User: The target is a gamma-glutamylcyclotransferase family protein from Spirochaetia, possibly just one domain.

Target sequence: MHTVFVYGTLKRGFRLHDHMEGARFLAEGVLHGHRMHKITWYPAICADPEYRVYGELFEVDDAILEVLDEVEDRGILYERHLKTVDVLSLNHSGSIEMSEGSGPISEQIQAFVYIYMHPLEDGLIASGRFEK

Starting nanobody, numbered sequentially: QVQLVESGGGLVQAGGSLRLSCAASGFTIDDLRMYWYRQAPGKEREWVAAINSDDSSAEYADSVKGRFTISRDNAKNTVYLQMNSLKPEDTAVYYCYVRDEKNYWGQGTQVTVSA

Predicted complex (target, then binder):
């Protein structure tokens, strides 16, 4: 099992989310030190210490991870990197609850993230939030 | 069916020029970012250039900046790569690429630059 952080069209309710079929939603998260840009209908991110990216954390098996590598054309358009992601609470009361049957939810988690391989100069999404 | 077809490759002497074309069918390129990649024998496929849909702004790999120009003609559903001041190091199969729900590649066109 692997943890992935998705910030664009793989998120719930977005165009490519069907590729996440069978994945388990864990939490929303924040990836610090990265800047988001809009390419066309999809976003991309690159390293930048002044920005942060918001997204969703999922648990996936090897089969889904292979599908995601194909969808993101790993090695051509994106590379997959292991990053530390801050976990956001799903409980609006301000409490973090332990997940049943999956162990404790930490404030930080290691997750795979797809990082764009080419220059990103136009289309800055300064908020770090990809919206419909 | 979505298809990308490259043409315009060939043999050229160093310092020469070639213009590649990538004709798209089964979809329109109008709102898509379009790319050129290349692959030399025994090497990994590498990015060469990209062109945006809106304002036709372009980005280039450092190795080709100032020598190559990517352009598009949406009315012909075609992307071009003008290659000037060619070097033997530019010898490769050149591929057109697009991401539109799925990732699509052309079959490629061979460019050979002789010393």
């Amino acid at each position: 099992m692997h943890t992935v952080f998705v910030y664009g069209t793989l998120k719930r309710g977005f165009r490519l989310h069907d590729h996440m079929e069978g994945a388990r939603f864990l939490a929303e998260g924040v990836l610090h030190g990265h800047r988001m840009h809009k390419i066309t209908w999809y976003p991309a991110i690159c390293a930048d210490p002044e920005y942060r990216v918001y997204g969703e954390l999922f648990e996936v098996d090897d089969a889904i991870l292979e599908v995601l590598d194909e969808v993101e054309d790993r090695g051509i358009l994106y590379e997959r990197h292991l990053k530390t992601v801050d976990v956001l609470s799903l409980n609006h009361s301000g409490s973090i609850e332990m997940s049943e049957g999956s162990g404790p939810i930490s404030e930080q988690i290691q997750a795979f993230v797809y990082i764009y391989m080419h220059p990103l100069e136009d289309g800055l999404i300064a908020s770090g939030r990809f919206e419909k | 069916q979505v298809q990308l077809v490259e043409s315009g490759g060939g043999l050229v002497q160093a310092g020469g020029s070639l213009r590649l074309s990538c004709a798209a069918s089964g979809f329109t390129i109008d709102d898509l970012r379009m790319y050129w990649y290349r692959q030399a024998p025994g090497k990994e496929r590498e990015w060469v250039a990209a062109i945006n849909s809106d304002d036709s702004s372009a980005e280039y790999a450092d190795s080709v900046k100032g020598r190559f120009t990517i352009s598009r003609d949406n009315a012909k559903n075609t992307v071009y790569l003008q290659m000037n001041s060619l070097k033997p190091e530019d010898t490769a199969v050149y591929y057109c690429y697009v991401r539109d729900e799925k990732n699509y590649w052309g079959q490629g066109t061979q460019v050979t630059v002789s010393a």

Expert: Every structure and binding outcome here comes from computation rather than measurement.

User: The first swap is Glu59Tyr, in the binder's CDR2. Glu59 rests against the target's Pro119, near its Glu121. What happens?

Expert: The variant comes out ahead in the prediction and becomes the baseline. Tyr59 lies against Pro119 and Glu121 and hydrogen-bonds to the target's Asp122. It probably helps both by removing a repulsion between like charges and by covering more of this loop.

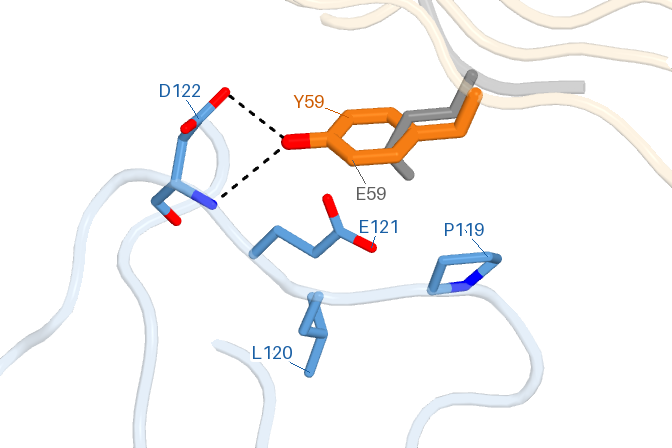
Glu59Tyr beside target residues Pro119, Glu121 and Asp122, with the old side chain gray, the new one orange and the target's residues blue. Only one of the repeated predictions is pictured each time, with dashes for its possible hydrogen bonds; a bond that most other predictions lack is treated as absent in the text.

User: What about Arg33Glu in CDR1? Arg33 touches the target's Ile39 and hydrogen-bonds to its Tyr116.

Expert: This is predicted to weaken binding, so Arg33 stays. Glutamate keeps both contacts, but the binder's Tyr35 and Tyr59 lose their packing with the target's His118 and Pro119, respectively. Arginine's length or charge may help seat the neighboring residues.

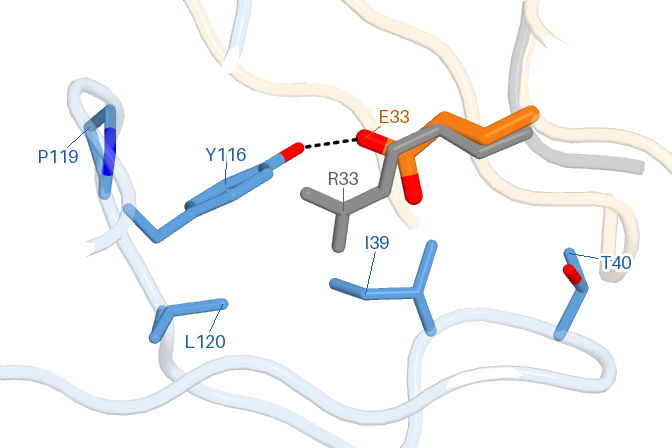
Arg33Glu with target residues Ile39, Thr40 and Tyr116.

User: In CDR3, Arg99 lies against the target's Tyr42 and Leu77 and forms a salt bridge with its Glu72. How does Arg99Gly fare?

Expert: The modelled interface deteriorates sharply, and the swap is dropped. The variant has no reliable binding pose, so its contacts can't be read. Glycine removes the side chain and loosens the backbone, and either could matter.

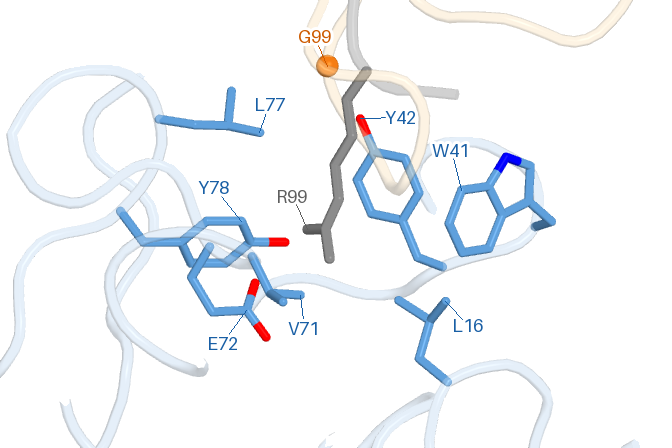
Arg99Gly, laid onto the earlier design's pose, with target residues Tyr42, Glu72 and Leu77.

User: And Ser57His in CDR2, where serine hydrogen-bonds to the target's Asp122?

Expert: The modelled interface improves, and His57 joins Tyr59 in the baseline. The ring settles against Asp122 in place of the hydrogen bond, while the binder's Arg33 gains a salt bridge to that same aspartate. The benefit may come from this rearrangement as much as from histidine itself.

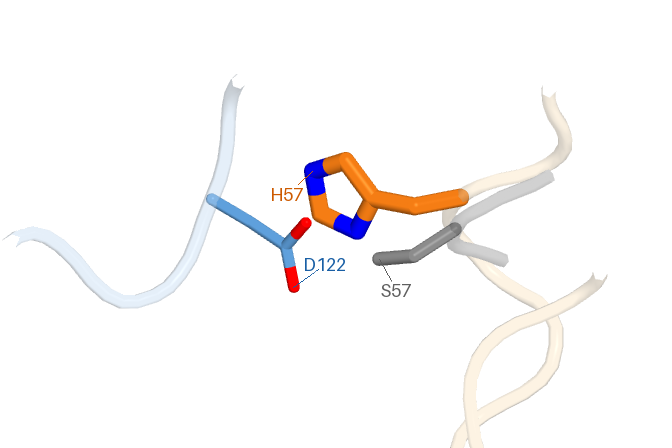
Ser57His next to the target's Asp122.

User: The binder's Asp55, also in CDR2, makes no lasting contact with the target. What does Asp55Gly do?

Expert: It is predicted to strengthen binding and is carried forward. Gly55 makes no steady contact either, but the binder's Asn52 now packs against the target's Asp122, and Tyr59 adds hydrogen bonds to the backbone of Glu121 and Asp122. Arg33 loses its bond to the target's Tyr116. Glycine may let CDR2 settle more closely, and removing a negative charge may ease the approach to an acidic loop.

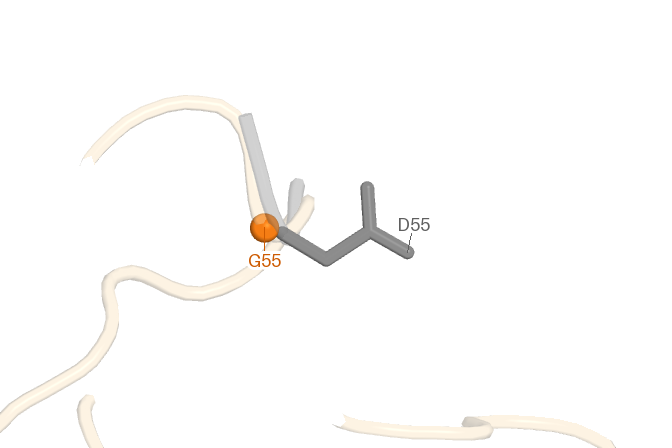
Asp55Gly, with no target residue close enough to draw.

User: Next is Tyr97Val in CDR3. Tyr97 sits against the target's Asp73 and Ile76, with a hydrogen bond to Asp73.

Expert: That variant falls far behind in the prediction, so tyrosine remains. Val97 has no stable contact with the target. The binder's Tyr35 also loses its packing with His118, and a new contact between its Glu101 and the target's Trp41 doesn't compensate. Valine is probably too short to reach, and it has no hydroxyl to offer Asp73.

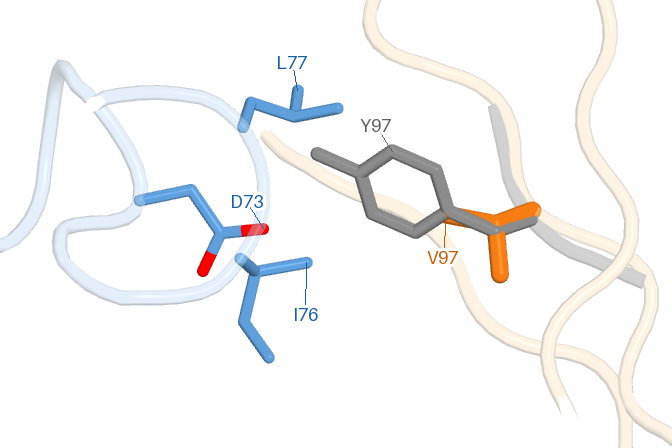
Tyr97Val with target residues Asp73, Ile76 and Leu77.

User: The binder's Tyr59 now touches the target's Pro119 and Glu121, and hydrogen-bonds to Asp122 and the backbone of Glu121 and Asp122. What comes of Tyr59Lys?

Expert: Predicted binding weakens greatly, and the baseline keeps Tyr59. No dependable pose emerges with lysine. A positive charge might seem to suit these acidic neighbors, but a flexible chain probably can't replace the ring's packing and the hydroxyl's hydrogen bonding.

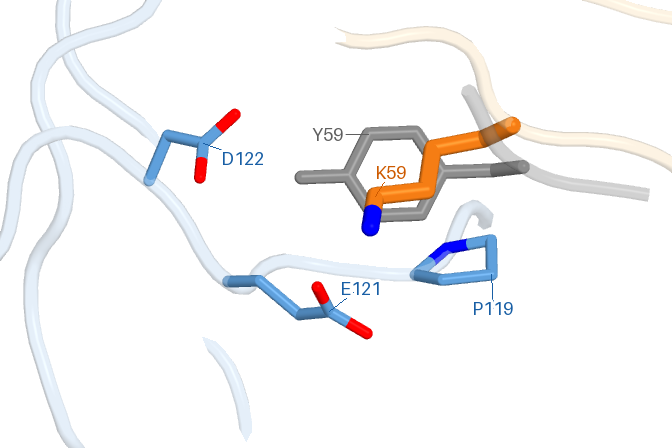
Tyr59Lys with target residues Pro119, Glu121 and Asp122.

User: How about Arg99Phe? In this baseline, the binder's Arg99 touches the target's Tyr42 and Leu77, pairs with Glu72 and hydrogen-bonds to the backbone of Val71.

Expert: The prediction is about level, and the baseline stands. Phe99 gives up the polar bonds but rests against Tyr42, Val71, Asp73 and Leu77. The binder's Tyr37 and Glu101 also gain packing with the target's His118 and Trp41, respectively. Set beside glycine, this suggests that filling the space matters more than carrying a charge.

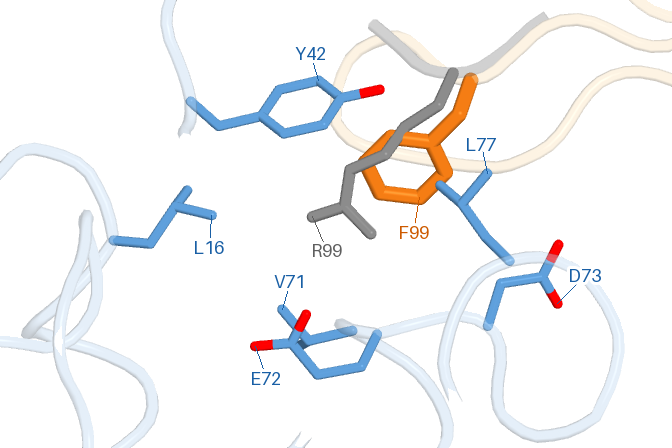
Arg99Phe among target residues Tyr42, Val71, Asp73 and Leu77.

User: Asp31 in CDR1 only grazes the target's Thr40. What is the result of Asp31Ser?

Expert: The modelled interface is essentially unchanged, so the swap isn't kept. Serine makes the same marginal contact, which suggests that this position lies at the rim.

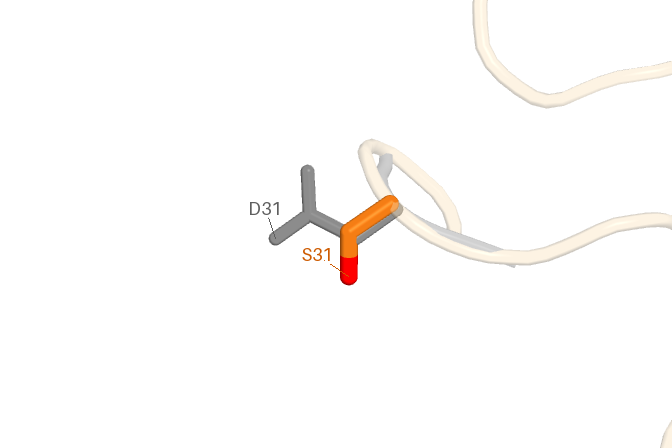
Asp31Ser, with no target residue near enough to show.

User: And Asp31Asn, starting from the same faint contact with the target's Thr40?

Expert: It comes out even in the prediction, and Asp31 stays. Asparagine also just brushes Thr40. With two neutral replacements making little difference, the negative charge here seems unimportant.

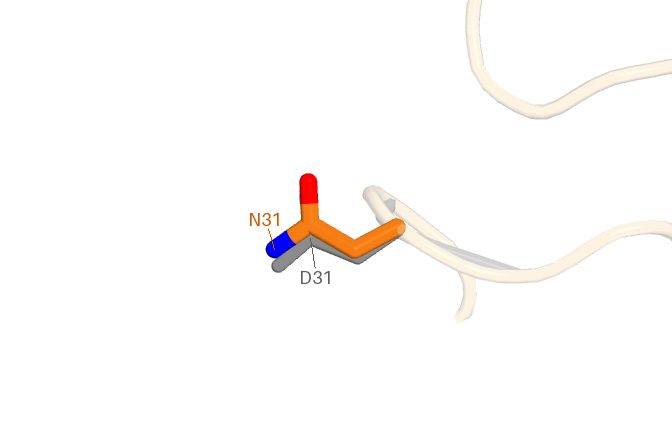
Asp31Asn, with no target residue within drawing range.

User: What about Tyr59Arg, replacing the binder tyrosine that packs and hydrogen-bonds along the target's Pro119, Glu121 and Asp122?

Expert: The modelled interface deteriorates badly, and Tyr59 is retained. Arginine still touches Pro119 and Glu121 and even forms a salt bridge with Glu121, but tyrosine's hydrogen bonds are gone. The binder's Asn52 also loses its packing with Asp122, and its Asp100 loses a hydrogen bond to the target's Trp41. Tyrosine beats glutamate, lysine and arginine here, so its shape and bonding pattern likely count for more than charge pairing.

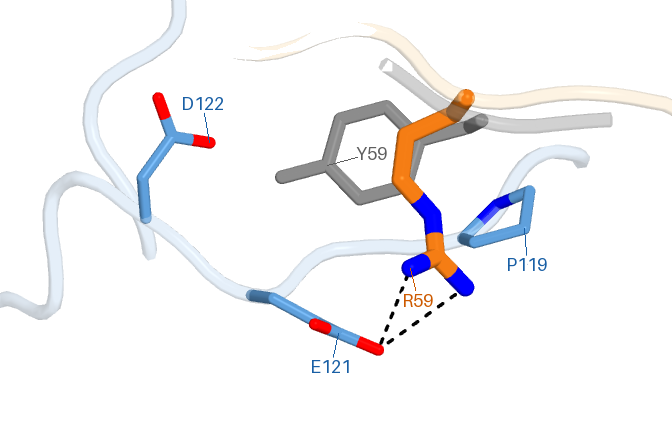
Tyr59Arg with target residues Pro119, Glu121 and Asp122.

User: Asp100 in CDR3 hydrogen-bonds to the target's Trp41. How does Asp100Pro compare?

Expert: Predicted binding holds about steady, and the baseline is unchanged. Pro100 bonds to Trp41 through its backbone, so the acidic side chain appears dispensable. The binder's Asp31 and Arg99 gain backbone hydrogen bonds to the target's Thr40 and Tyr42, respectively, and Tyr59 reaches its Leu120. However, Arg99 loses its Tyr42 packing and its Glu72 salt bridge, so gains and losses may cancel.

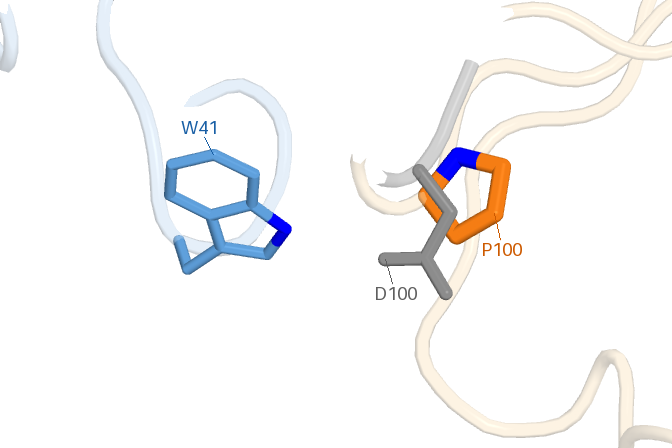
Asp100Pro beside the target's Trp41.

User: What does Arg99His do, given the binder arginine's contacts with the target's Tyr42, Val71, Glu72 and Leu77?

Expert: Neither design leads in the prediction, so Arg99 stays. Histidine keeps the packing with Tyr42 and Leu77 without the bonds to Val71 and Glu72, and the binder's Glu101 gains packing with the target's Arg15 and Trp41. Arginine, phenylalanine and histidine all reach Tyr42 and Leu77, which is probably what this position needs.

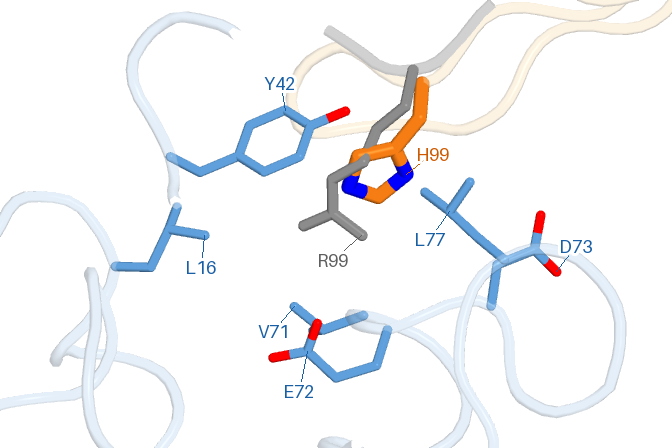
Arg99His with target residues Tyr42, Glu72 and Leu77.

User: The binder's Arg33 now touches the target's Ile39 and forms a salt bridge with Asp122. What happens with Arg33Gly?

Expert: The variant comes out behind in the prediction and is set aside. Glycine loses both contacts and only skims the target's Thr40. Since glutamate also trailed despite keeping the Ile39 contact, this site seems to prefer a side chain that is both long and positive.

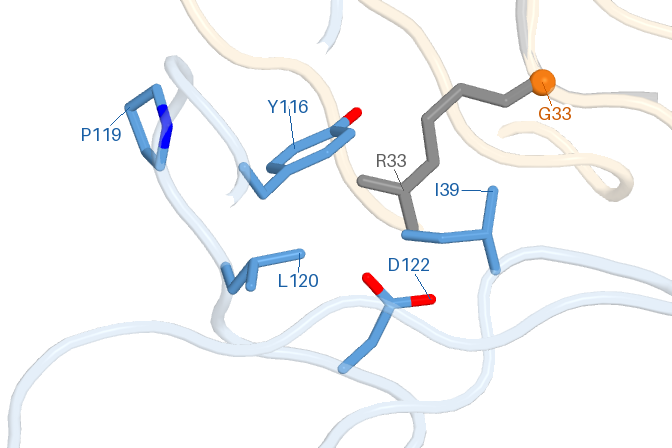
Arg33Gly with target residues Ile39, Tyr116 and Asp122.

User: And Asn103Arg in CDR3? Asn103 lies against the target's Asp73 and hydrogen-bonds to it.

Expert: The modelled interface is about as good as before, so the swap isn't adopted. Arg103 still touches Asp73 and forms salt bridges with it and the target's Glu70. The binder's Glu101 gains packing with Trp41, while Arg99 adds a backbone bond to Tyr42 but loses its salt bridge with Glu72. The new charge pairs may largely be offset by that loss and the cost of shedding water.

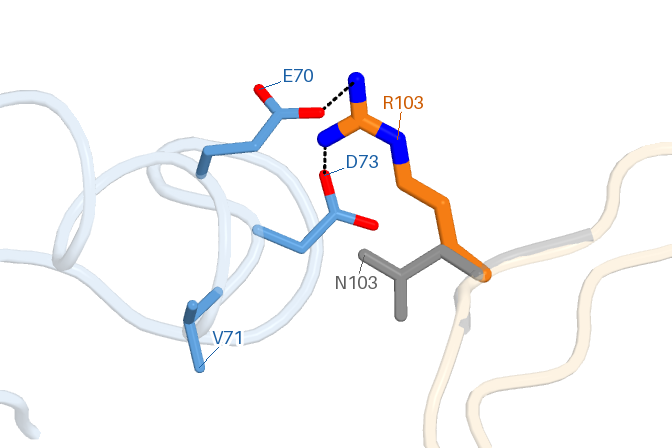
Asn103Arg with target residues Glu70, Val71 and Asp73.

User: Which design is best overall, and what does this target want from a binder?

Expert: The best is Asp55Gly+Ser57His+Glu59Tyr, with all its swaps in CDR2. It comes out far ahead of the start in the prediction, and its interface is modelled with confidence.

Final sequence: QVQLVESGGGLVQAGGSLRLSCAASGFTIDDLRMYWYRQAPGKEREWVAAINSDGSHAYYADSVKGRFTISRDNAKNTVYLQMNSLKPEDTAVYYCYVRDEKNYWGQGTQVTVSA

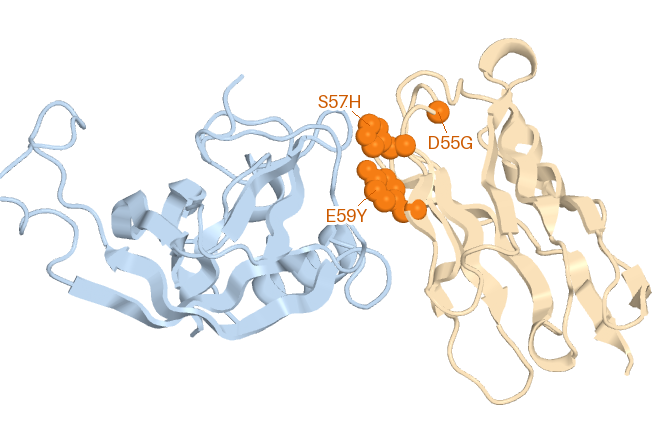
The whole final complex, with the target pale blue, the binder pale orange and the side chains that differ from the start as orange spheres.

The predictions favor a close fit to the target's loop from Pro119 to Asp122. In the binder, that means tyrosine at 59 for packing and hydrogen bonds, histidine at 57, glycine at 55, and arginine at 33 reaching Ile39 and Asp122. In CDR3, they favor tyrosine at 97 against the target's Asp73 and Ile76, and a bulky side chain at 99, charged or not, against its Tyr42 and Leu77.

The binder's Tyr35, Tyr37, Trp47 and Trp105 add aromatic contacts around the target's Ile76, Leu77, His118 and Pro119, and Glu101 pairs with its Arg15, though no variant tests these positions. Binder positions 31, 100 and 103 tolerate the swaps tried, without predicted gain.

The predictions argue against shrinking binder residues 33, 97 or 99, placing glutamate at 33, or putting any of the tested charged residues at 59. An extra salt bridge alone is no reason to expect stronger binding, especially when it displaces a well-fitted tyrosine.